Antibody Fv design against a Pseudomonadota carrier domain-containing protein

The starting design was an antibody Fv modelled against a carrier domain-containing protein from Pseudomonadota, where it sat across a group of helices and the loops beside them. The structures and binding effects described here all came from calculation, and none was observed experimentally.

Target sequence, possibly a single domain of the protein: MNANQISQIAASVLYLDDVSAIDTGKSLFKEYGMSSLDFVDFTYELKAAANKEFDPDQLWPINTMMNNPSFYAAGAWTDEGRAELVRLFDGHASVPTAPGAEELYALFSVGYVEHRLRAL

Starting design: VH: QVQLVESGPGRVKPSQTLSLTCTVSGDSRAKQPAAYNWIRQPAGKELEWIGRIFDGGLTDYNPSLKSRVTISVDRSKNEFSLTLNSVTAADTAVYFCGRRVKNSIVDYWGQGTLVTVSS VL: AIQMTQSPSTLSASVGDRVTITCRASQDVYNILAWYQQKPGKAPKLLIYDASSLASGVPTRFSGSGSGTEFTLTISSLQPDDFASYYCQQLYGSRTFGRGTKVEIK

Folding the sequences together gives this model.
């Protein structure tokens, strides 16, 4: 799937009238207000269009990783957790040194989705 | 306030097509961009989601029904519809339409309409 | 498809009782779960969304908890208006409902 196809789906699940309003580099969570339900709808529609099987947490694994003590403990990412973040964004975006959830959610763009879908 | 009313035939013969329309009325919230759902409930049984359509035309359907289902929306008439092909007695149910706007956590539901599939 | 196992199927209770209804998902649905109340001949009414958030206009005696695969709806002190059927619905995948719990007068 290309960025244009992904943007069309994003615009639909975000209730936007104009797909050209989607900047493929801007966060769907932060800039476009994607809710948890919107995100699940988005994932469902991506699976259908790409003819691929994956769960929402495979598309965006951050919450699952932060609930895993091997990756995130005592309010900080472990060495193993940071290595997983680097692998997740490899070739797409730099991972902040000690990222909070807000900083990571800023990386969820149409561009990220296009990159991630190639690995799934 | 927003109101949804289902309409269509109460009885459909086996192998025929079930067609229902949901009319949306009310204040300015009735004109906001939305997603539209169809749900059904056989007598004494659980609710079953049939599918949905977004105002932009994107659809998704219950996999168990997807080969027989079409959902469409006509914003100019404030209506959306369900078409279910090749019905059997197993499709006898109360059919509900539902609507949700982006910034609402509350689905508006119709009161339901009984459709009986019988010869 | 994600299956929702709801228990009990029927529950007899008296006014003032604390009522607990559970739903178990066949796979992780995170917090993407809703609870509905349905009275005979009526459309379902949303009570709880996102597993624990109370819908507007719903009495505070209703509460929801859980995440992942196990979820609970609690009525802290059952009122006469609460004798109804209750359904969970997961919204993570293909939007499946539980089979329902009928709460009857004892």
């Amino acid at each position: 799937m290309n960025a244009n196809q992904i943007s069309q789906i994003a615009a639909s699940v975000l209730y936007l009238d104009d797909v050209s309003a989607i900047d493929t580099g801007k966060s769907l969570f932060k800039e476009y207000g994607m809710s948890s339900l919107d995100f699940v709808d988005f994932t469902y529609e991506l699976k259908a269009a790409a003819n691929k099987e994956f769960d929402p947490d495979q598309l965006w694994p951050i919450n699952t990783m932060m609930n895993n003590p091997s990756f995130y403990a005592a309010g900080a990412w472990t060495d193993e957790g940071r290595a997983e973040l680097v692998r997740l964004f490899d070739g797409h975006a730099s991972v902040p040194t000690a990222p909070g959830a807000e900083e990571l959610y800023a990386l969820f763009s149409v561009g990220y989705v296009e990159h991630r879908l190639r690995a799934l | 306030q927003v109101q949804l009313v289902e309409s269509g035939p109460g009885r459909v013969k086996p192998s025929q097509t079930l067609s229902l329309t949901c009319t949306v009325s009310g204040d300015s919230r009735a004109k906001q961009p939305a997603a539209y759902n169809w749900i059904r409930q056989p007598a004494g049984k659980e609710l079953e989601w049939i599918g949905r359509i977004f105002d932009g035309g994107l659809t998704d359907y219950n996999p168990s029904l997807k080969s027989r289902v079409t959902i469409s929306v006509d914003r100019s008439k404030n209506e959306f519809s369900l078409t279910l092909n090749s019905v059997t007695a197993a499709d006898t149910a109360v059919y509900f339409c539902g609507r949700r706007v982006k910034n609402s956590i509350v689905d508006y539901w119709g009161q339901g309409t009984l459709v009986t599939v019988s010869s | 498809a994600i299956q929702m196992t709801q228990s009990p199927s029927t529950l007899s209770a008296s006014v003032g009782d604390r009522v607990t209804i559970t739903c178990r998902a066949s796979q992780d649905v995170y917090n993407i779960l809703a609870w509905y109340q349905q009275k005979p001949g009526k459309a379902p009414k949303l009570l709880i969304y996102d597993a624990s958030s109370l819908a507007s206009g719903v009495p505070t005696r209703f509460s929801g908890s859980g995440s992942g695969t196990e979820f609970t709806l609690t009525i802290s002190s059952l009122q006469p208006d609460d004798f109804a059927s209750y359904y969970c619905q997961q919204l993570y995948g293909s939007r499946t409902f539980g089979r329902g719990t009928k709460v009857e007068i004892k």

Heavy- and light-chain residues carry the prefixes H: and L:, and target residues have none. Numbering is sequential along each chain, with no antibody numbering scheme applied.

In the starting model, H:P33, H:A35, H:F54 and H:K102 gathered around Y15 in a target loop. H:K102 also formed a hydrogen bond to the G33 backbone and a salt bridge with D38. Along an acidic helix, H:R52 paired with D41 and E45, L:R95 paired with D41, and H:D60 lay against Y44 and E45. H:L58 touched S12 and E45, and H:R100 touched L37, while L:I32, L:Y92 and L:Y30 met V40, P56 and D57, respectively. Each step made a substitution in the best design so far, called the reference, and was compared with it.

The first step, H:F54N in CDR-H2, gave a large predicted loss. The phenylalanine had rested against S12, V13 and Y15, and with asparagine the Fv could no longer be placed on the target with confidence. A small polar amide was probably a poor replacement for a broad nonpolar ring on this patch.

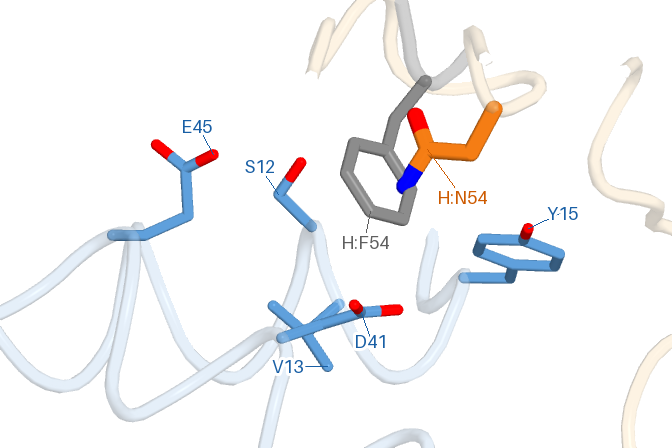
H:F54N near S12, V13, Y15, D41 and E45, with the old side chain in gray, the new one in orange and target residues in blue. Each close-up shows one of several predicted models, with close polar atoms joined by dashes; the text follows the consensus of the predictions, so the two can differ.

H:F54M, at the same position, ranked lower than the reference, though by less than asparagine had. It too left the binding pose uncertain. Methionine is hydrophobic but flexible and lacks a flat face, so the pair of results suggested that the shape of the ring mattered as well as its nonpolar character. H:F54 stayed.

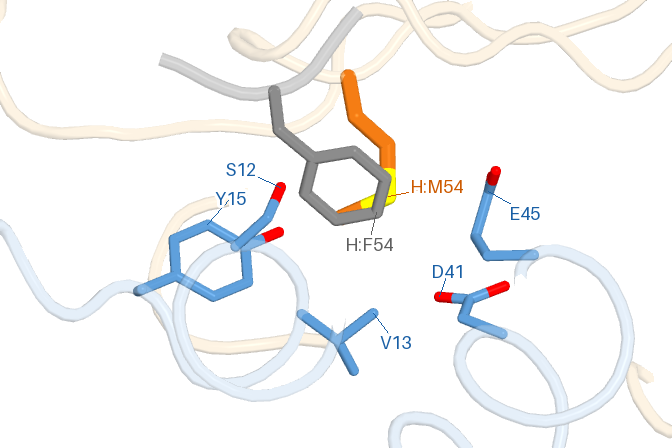
H:F54M shown with target residues S12, V13, Y15, D41 and E45.

In CDR-H1, H:A35P was disfavored by the calculation. The alanine's methyl group had been in contact with Y15, whereas the proline variant had no reliable pose. Proline adds bulk, removes the backbone NH and restricts the chain, any of which could have disturbed a close fit to the tyrosine.

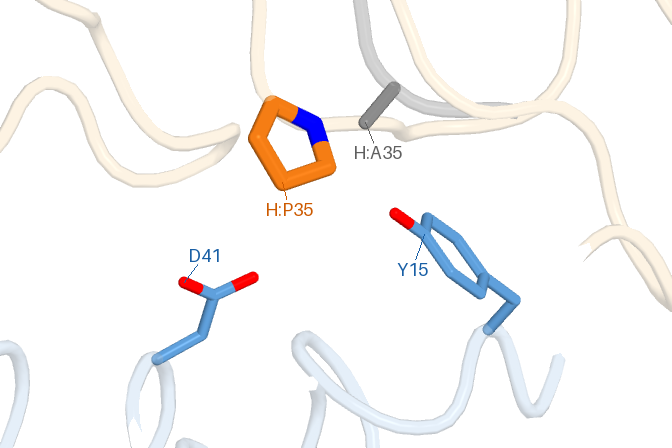
The H:A35P substitution beside Y15 and D41.

Next door, H:A34V was predicted to be strongly deleterious. H:A34 had only grazed Y15, yet valine left the model without a dependable binding arrangement. So slight a contact did not explain a loss of this size. The branched side chain may have altered the shape of CDR-H1 and displaced its neighbors.

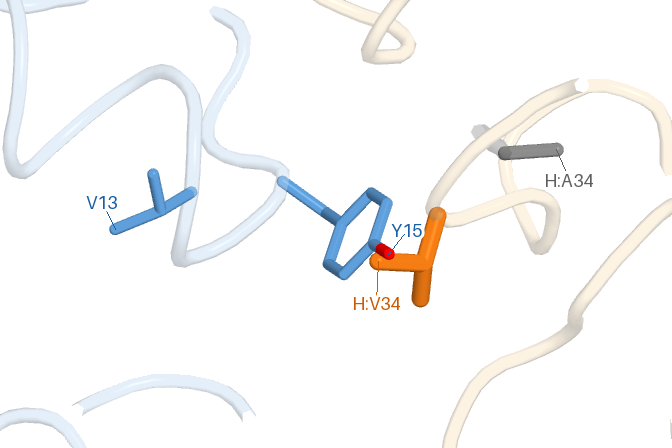
H:A34V overlaid on the reference pose, with V13 and Y15.

With H:P33I, also in CDR-H1, predicted binding was essentially unchanged. Isoleucine kept the proline's contact with Y15 and reached D17 as well. Elsewhere, H:R52 lost its salt bridge to E45, and H:K102 lost its bonds to the G33 backbone and D38. The added packing may have offset those losses. The starting design remained the reference.

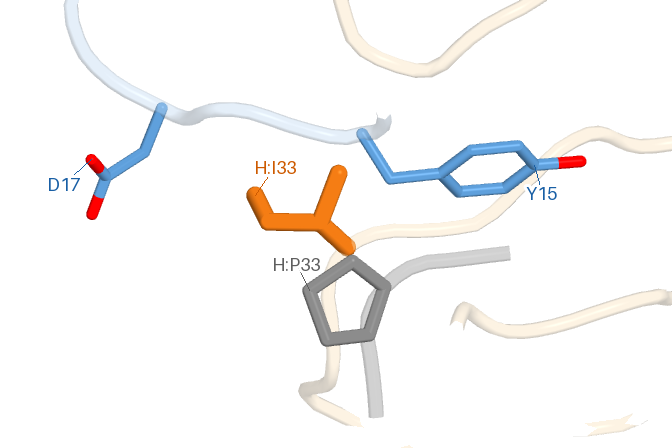
H:P33I and the target residues Y15 and D17.

H:V101T in CDR-H3 improved predicted binding and became the new reference. The valine had made no consistent contact with the target, and the threonine just brushed Y15. At the same time H:P33 gained contact with D17, and H:R52 stopped packing against D41. Threonine has nearly the shape of valine, with a hydroxyl in place of a methyl group, so it may have let the loops settle slightly differently around Y15. The contacts alone did not establish the cause.

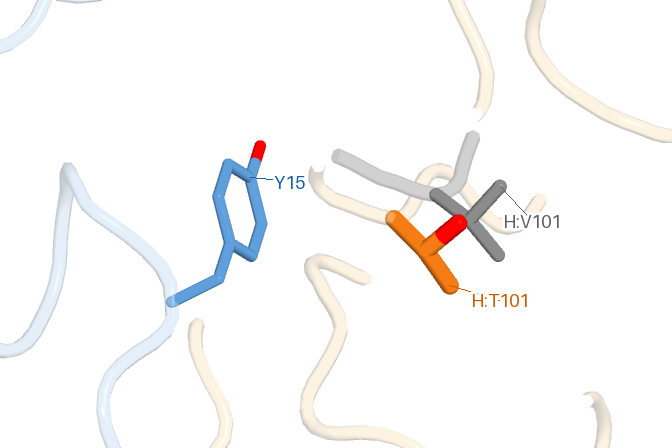
H:V101T in relation to Y15.

Made on this new reference, H:P33G sharply reduced predicted binding. The proline had been lying against both Y15 and D17, and the glycine variant could not be positioned reliably. Glycine offers no side chain for packing and loosens the backbone. Since isoleucine had been tolerated, the position appeared to need some nonpolar bulk more than the proline ring itself.

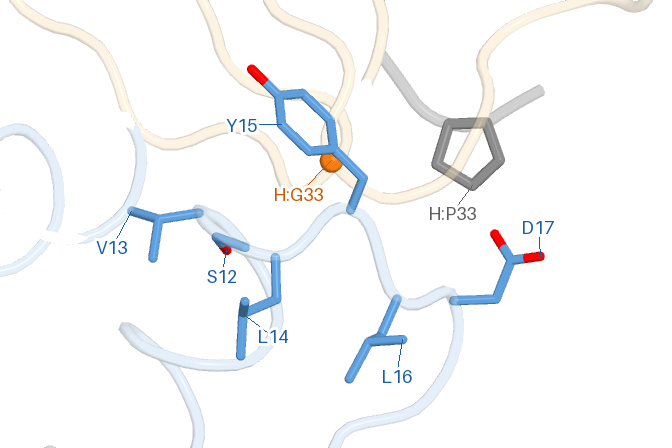
H:P33G overlaid on the reference pose, with S12, V13, L14, Y15, L16 and D17.

On the light chain, L:Y30S in CDR-L1 was predicted to be neutral. The tyrosine had leaned on D57 and formed a hydrogen bond with it, while the shorter serine kept no steady hold on the target. The interaction evidently contributed little, perhaps because water can satisfy an exposed aspartate about as well as a tyrosine hydroxyl can. The reference kept its tyrosine.

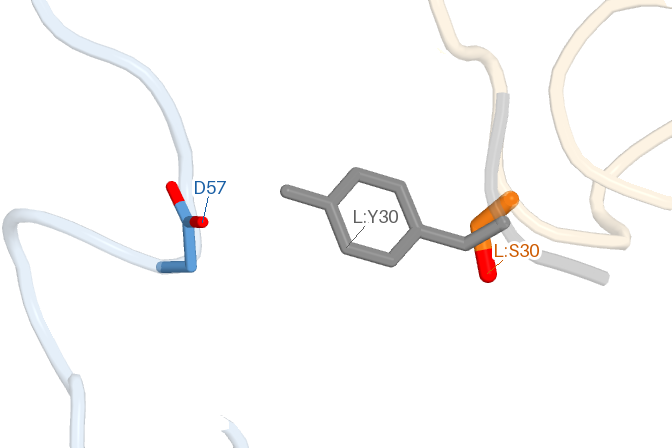
The L:Y30S substitution, drawn with D57.

L:L91W in CDR-L3 produced a predicted loss and was not kept. The leucine had lightly touched L37 and V40, and tryptophan made fuller contact with L37 alone. Meanwhile the contacts of H:P33 with D17 and of L:I32 with S36 disappeared. The large indole may have nudged the whole Fv out of position, gaining local packing at the expense of the fit in both chains.

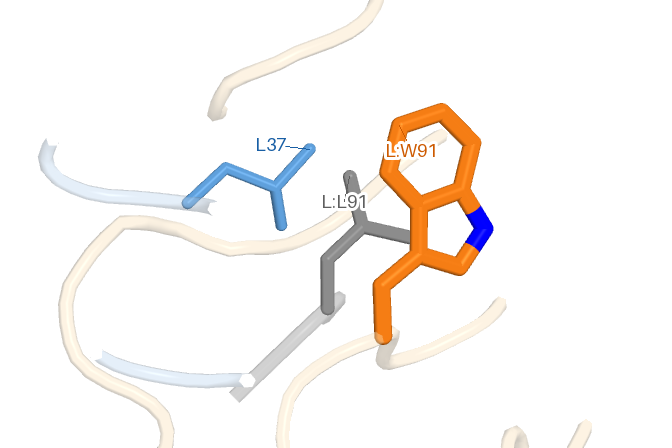
L:L91W next to target residue L37.

Back in CDR-L1, L:Y30D ranked about level with the reference, which stayed as it was. Like serine, aspartate gave up the hydrogen bond and packing with D57 and found no lasting partner. The added negative charge carried no evident penalty, probably because the short side chain remained clear of D57.

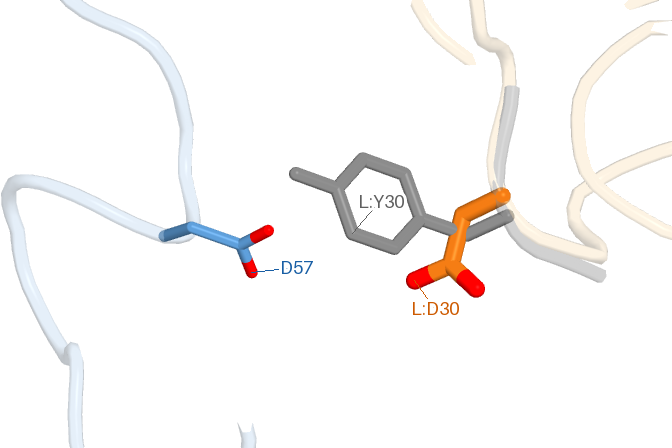
The L:Y30D substitution, drawn with D57.

The calculation disfavored L:I32Q, in the same loop. In the reference, isoleucine sat against S36 and V40, whereas glutamine only skimmed L37. L:Y30 picked up a contact with P56, but this did not compensate. The exposed L37 and V40 give this part of the helix a hydrophobic face, which likely suited a branched aliphatic side chain better than a polar amide. L:I32 was retained.

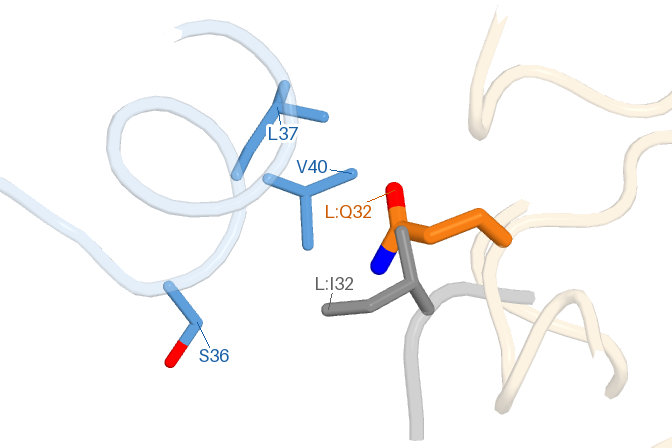
L:I32Q with S36, L37 and V40 of the target.

H:D60R in CDR-H2 brought a large predicted gain and was carried forward in the reference alongside H:V101T. The aspartate had packed against Y44 while holding its negative charge close to that of E45. Arginine kept the Y44 contact and removed the like-charge pairing. It formed no salt bridge of its own in the model, so relief of repulsion was the likeliest explanation, possibly helped by a better overall charge match to the acidic helix.

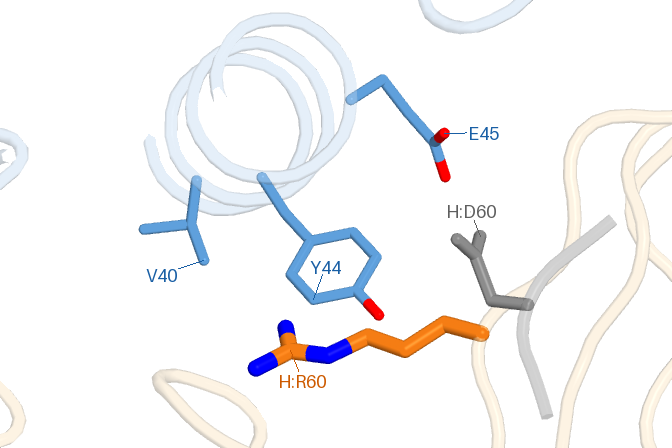
H:D60R among target residues V40, Y44 and E45.

L:R95Y in CDR-L3 made no appreciable difference to predicted binding. The arginine's salt bridge to D41 was replaced by a hydrogen bond from tyrosine to the same residue. A neutral donor thus seemed to serve about as well as a charged one, perhaps because H:R52 already supplied a positive partner for D41. Arginine remained in the reference.

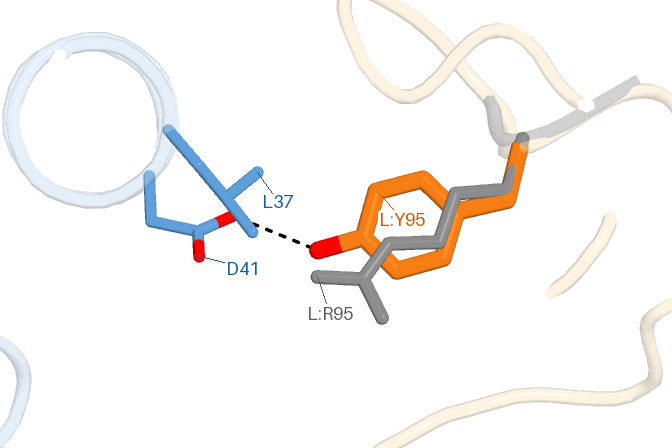
L:R95Y shown with L37 and D41.

H:A35F in CDR-H1 ranked far lower. In place of the alanine's contact with Y15, the model gave no trustworthy pose at all. An aromatic ring can stack with a tyrosine, but only where there is room for it. Together with the proline result, this pointed to a tight space that accommodated a methyl group and little more, and the alanine stayed.

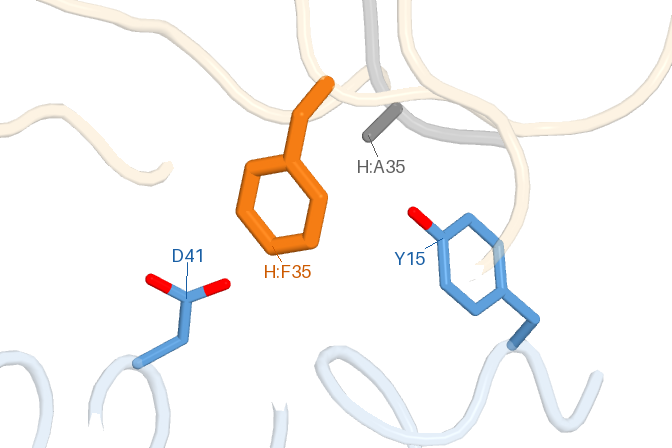
The H:A35F substitution beside Y15 and D41.

Exchanging the newly introduced arginine for histidine, H:R60H, left predicted binding about the same, and the reference kept H:R60. Both side chains lay against Y44. Histidine is shorter and mostly uncharged at neutral pH, which supported the inference that the earlier gain owed more to removing the aspartate than to adding a positive charge.

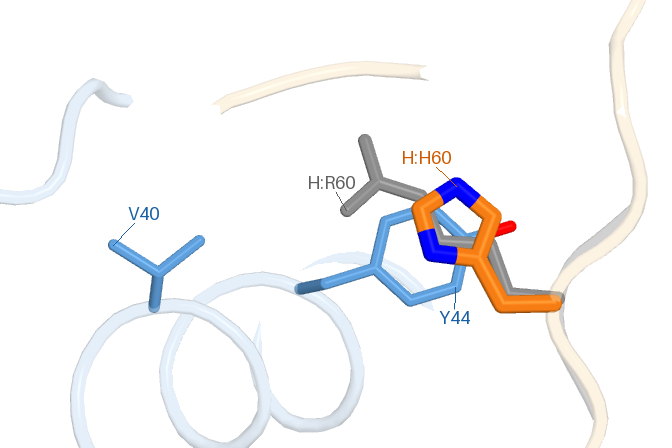
H:R60H with target residues V40 and Y44.

L:N31L in CDR-L1 was neutral in the calculation and was not adopted. The asparagine had been at the fringe of S36, and leucine made no persistent contact with the target. The side chain probably faced mostly solvent, where extra hydrophobicity had nothing to engage.

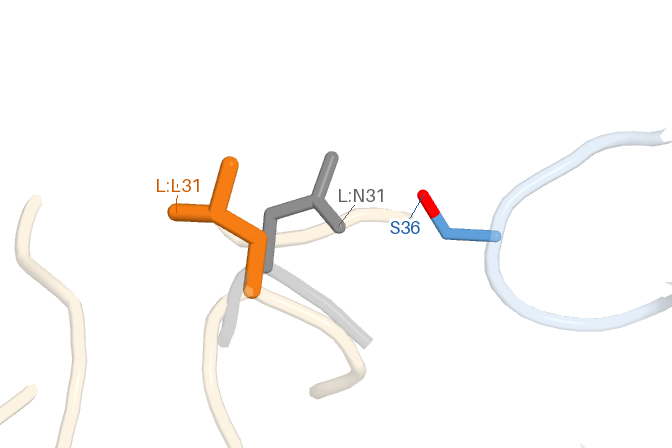
L:N31L in relation to S36.

The best design overall combined H:V101T and H:D60R. It ranked far higher than the starting design, and its interface was predicted with confidence.

Final design: VH: QVQLVESGPGRVKPSQTLSLTCTVSGDSRAKQPAAYNWIRQPAGKELEWIGRIFDGGLTRYNPSLKSRVTISVDRSKNEFSLTLNSVTAADTAVYFCGRRTKNSIVDYWGQGTLVTVSS VL: AIQMTQSPSTLSASVGDRVTITCRASQDVYNILAWYQQKPGKAPKLLIYDASSLASGVPTRFSGSGSGTEFTLTISSLQPDDFASYYCQQLYGSRTFGRGTKVEIK

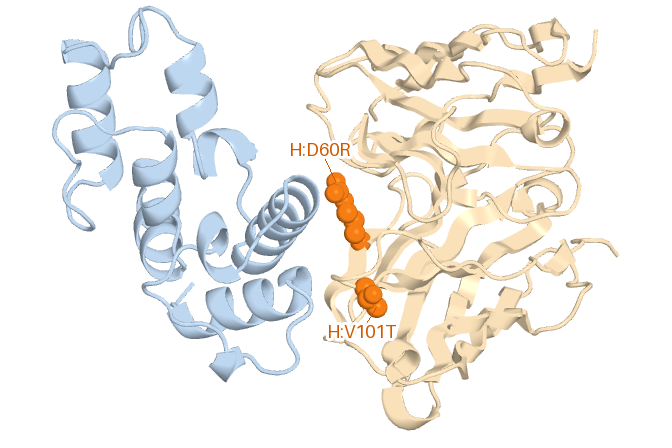
The final complex, with the target in pale blue, the Fv in pale orange and the side chains that differ from the start as orange spheres.

Taken together, the predictions favored a close heavy-chain fit around Y15. This meant an aromatic ring at H:54 over S12, V13 and Y15, small alanines at H:34 and H:35, and proline or isoleucine at H:33. Threonine was preferred to valine at H:101. Along the acidic helix, they favored arginine or histidine at H:60 against Y44, and either arginine or tyrosine at L:95 as a partner for D41. H:R52 and H:K102 supplied further salt bridges, but neither was substituted, so their importance was untested.

Over S36, L37 and V40, the predictions favored moderately sized aliphatic side chains, isoleucine at L:32 and leucine at L:91, while L:30 and L:31 were indifferent to the changes tried. The features to avoid, by these calculations, were a negative charge at H:60 beside E45, extra bulk at H:34, H:35 or L:91, glycine at H:33, loss of the ring at H:54, and a polar replacement for L:I32.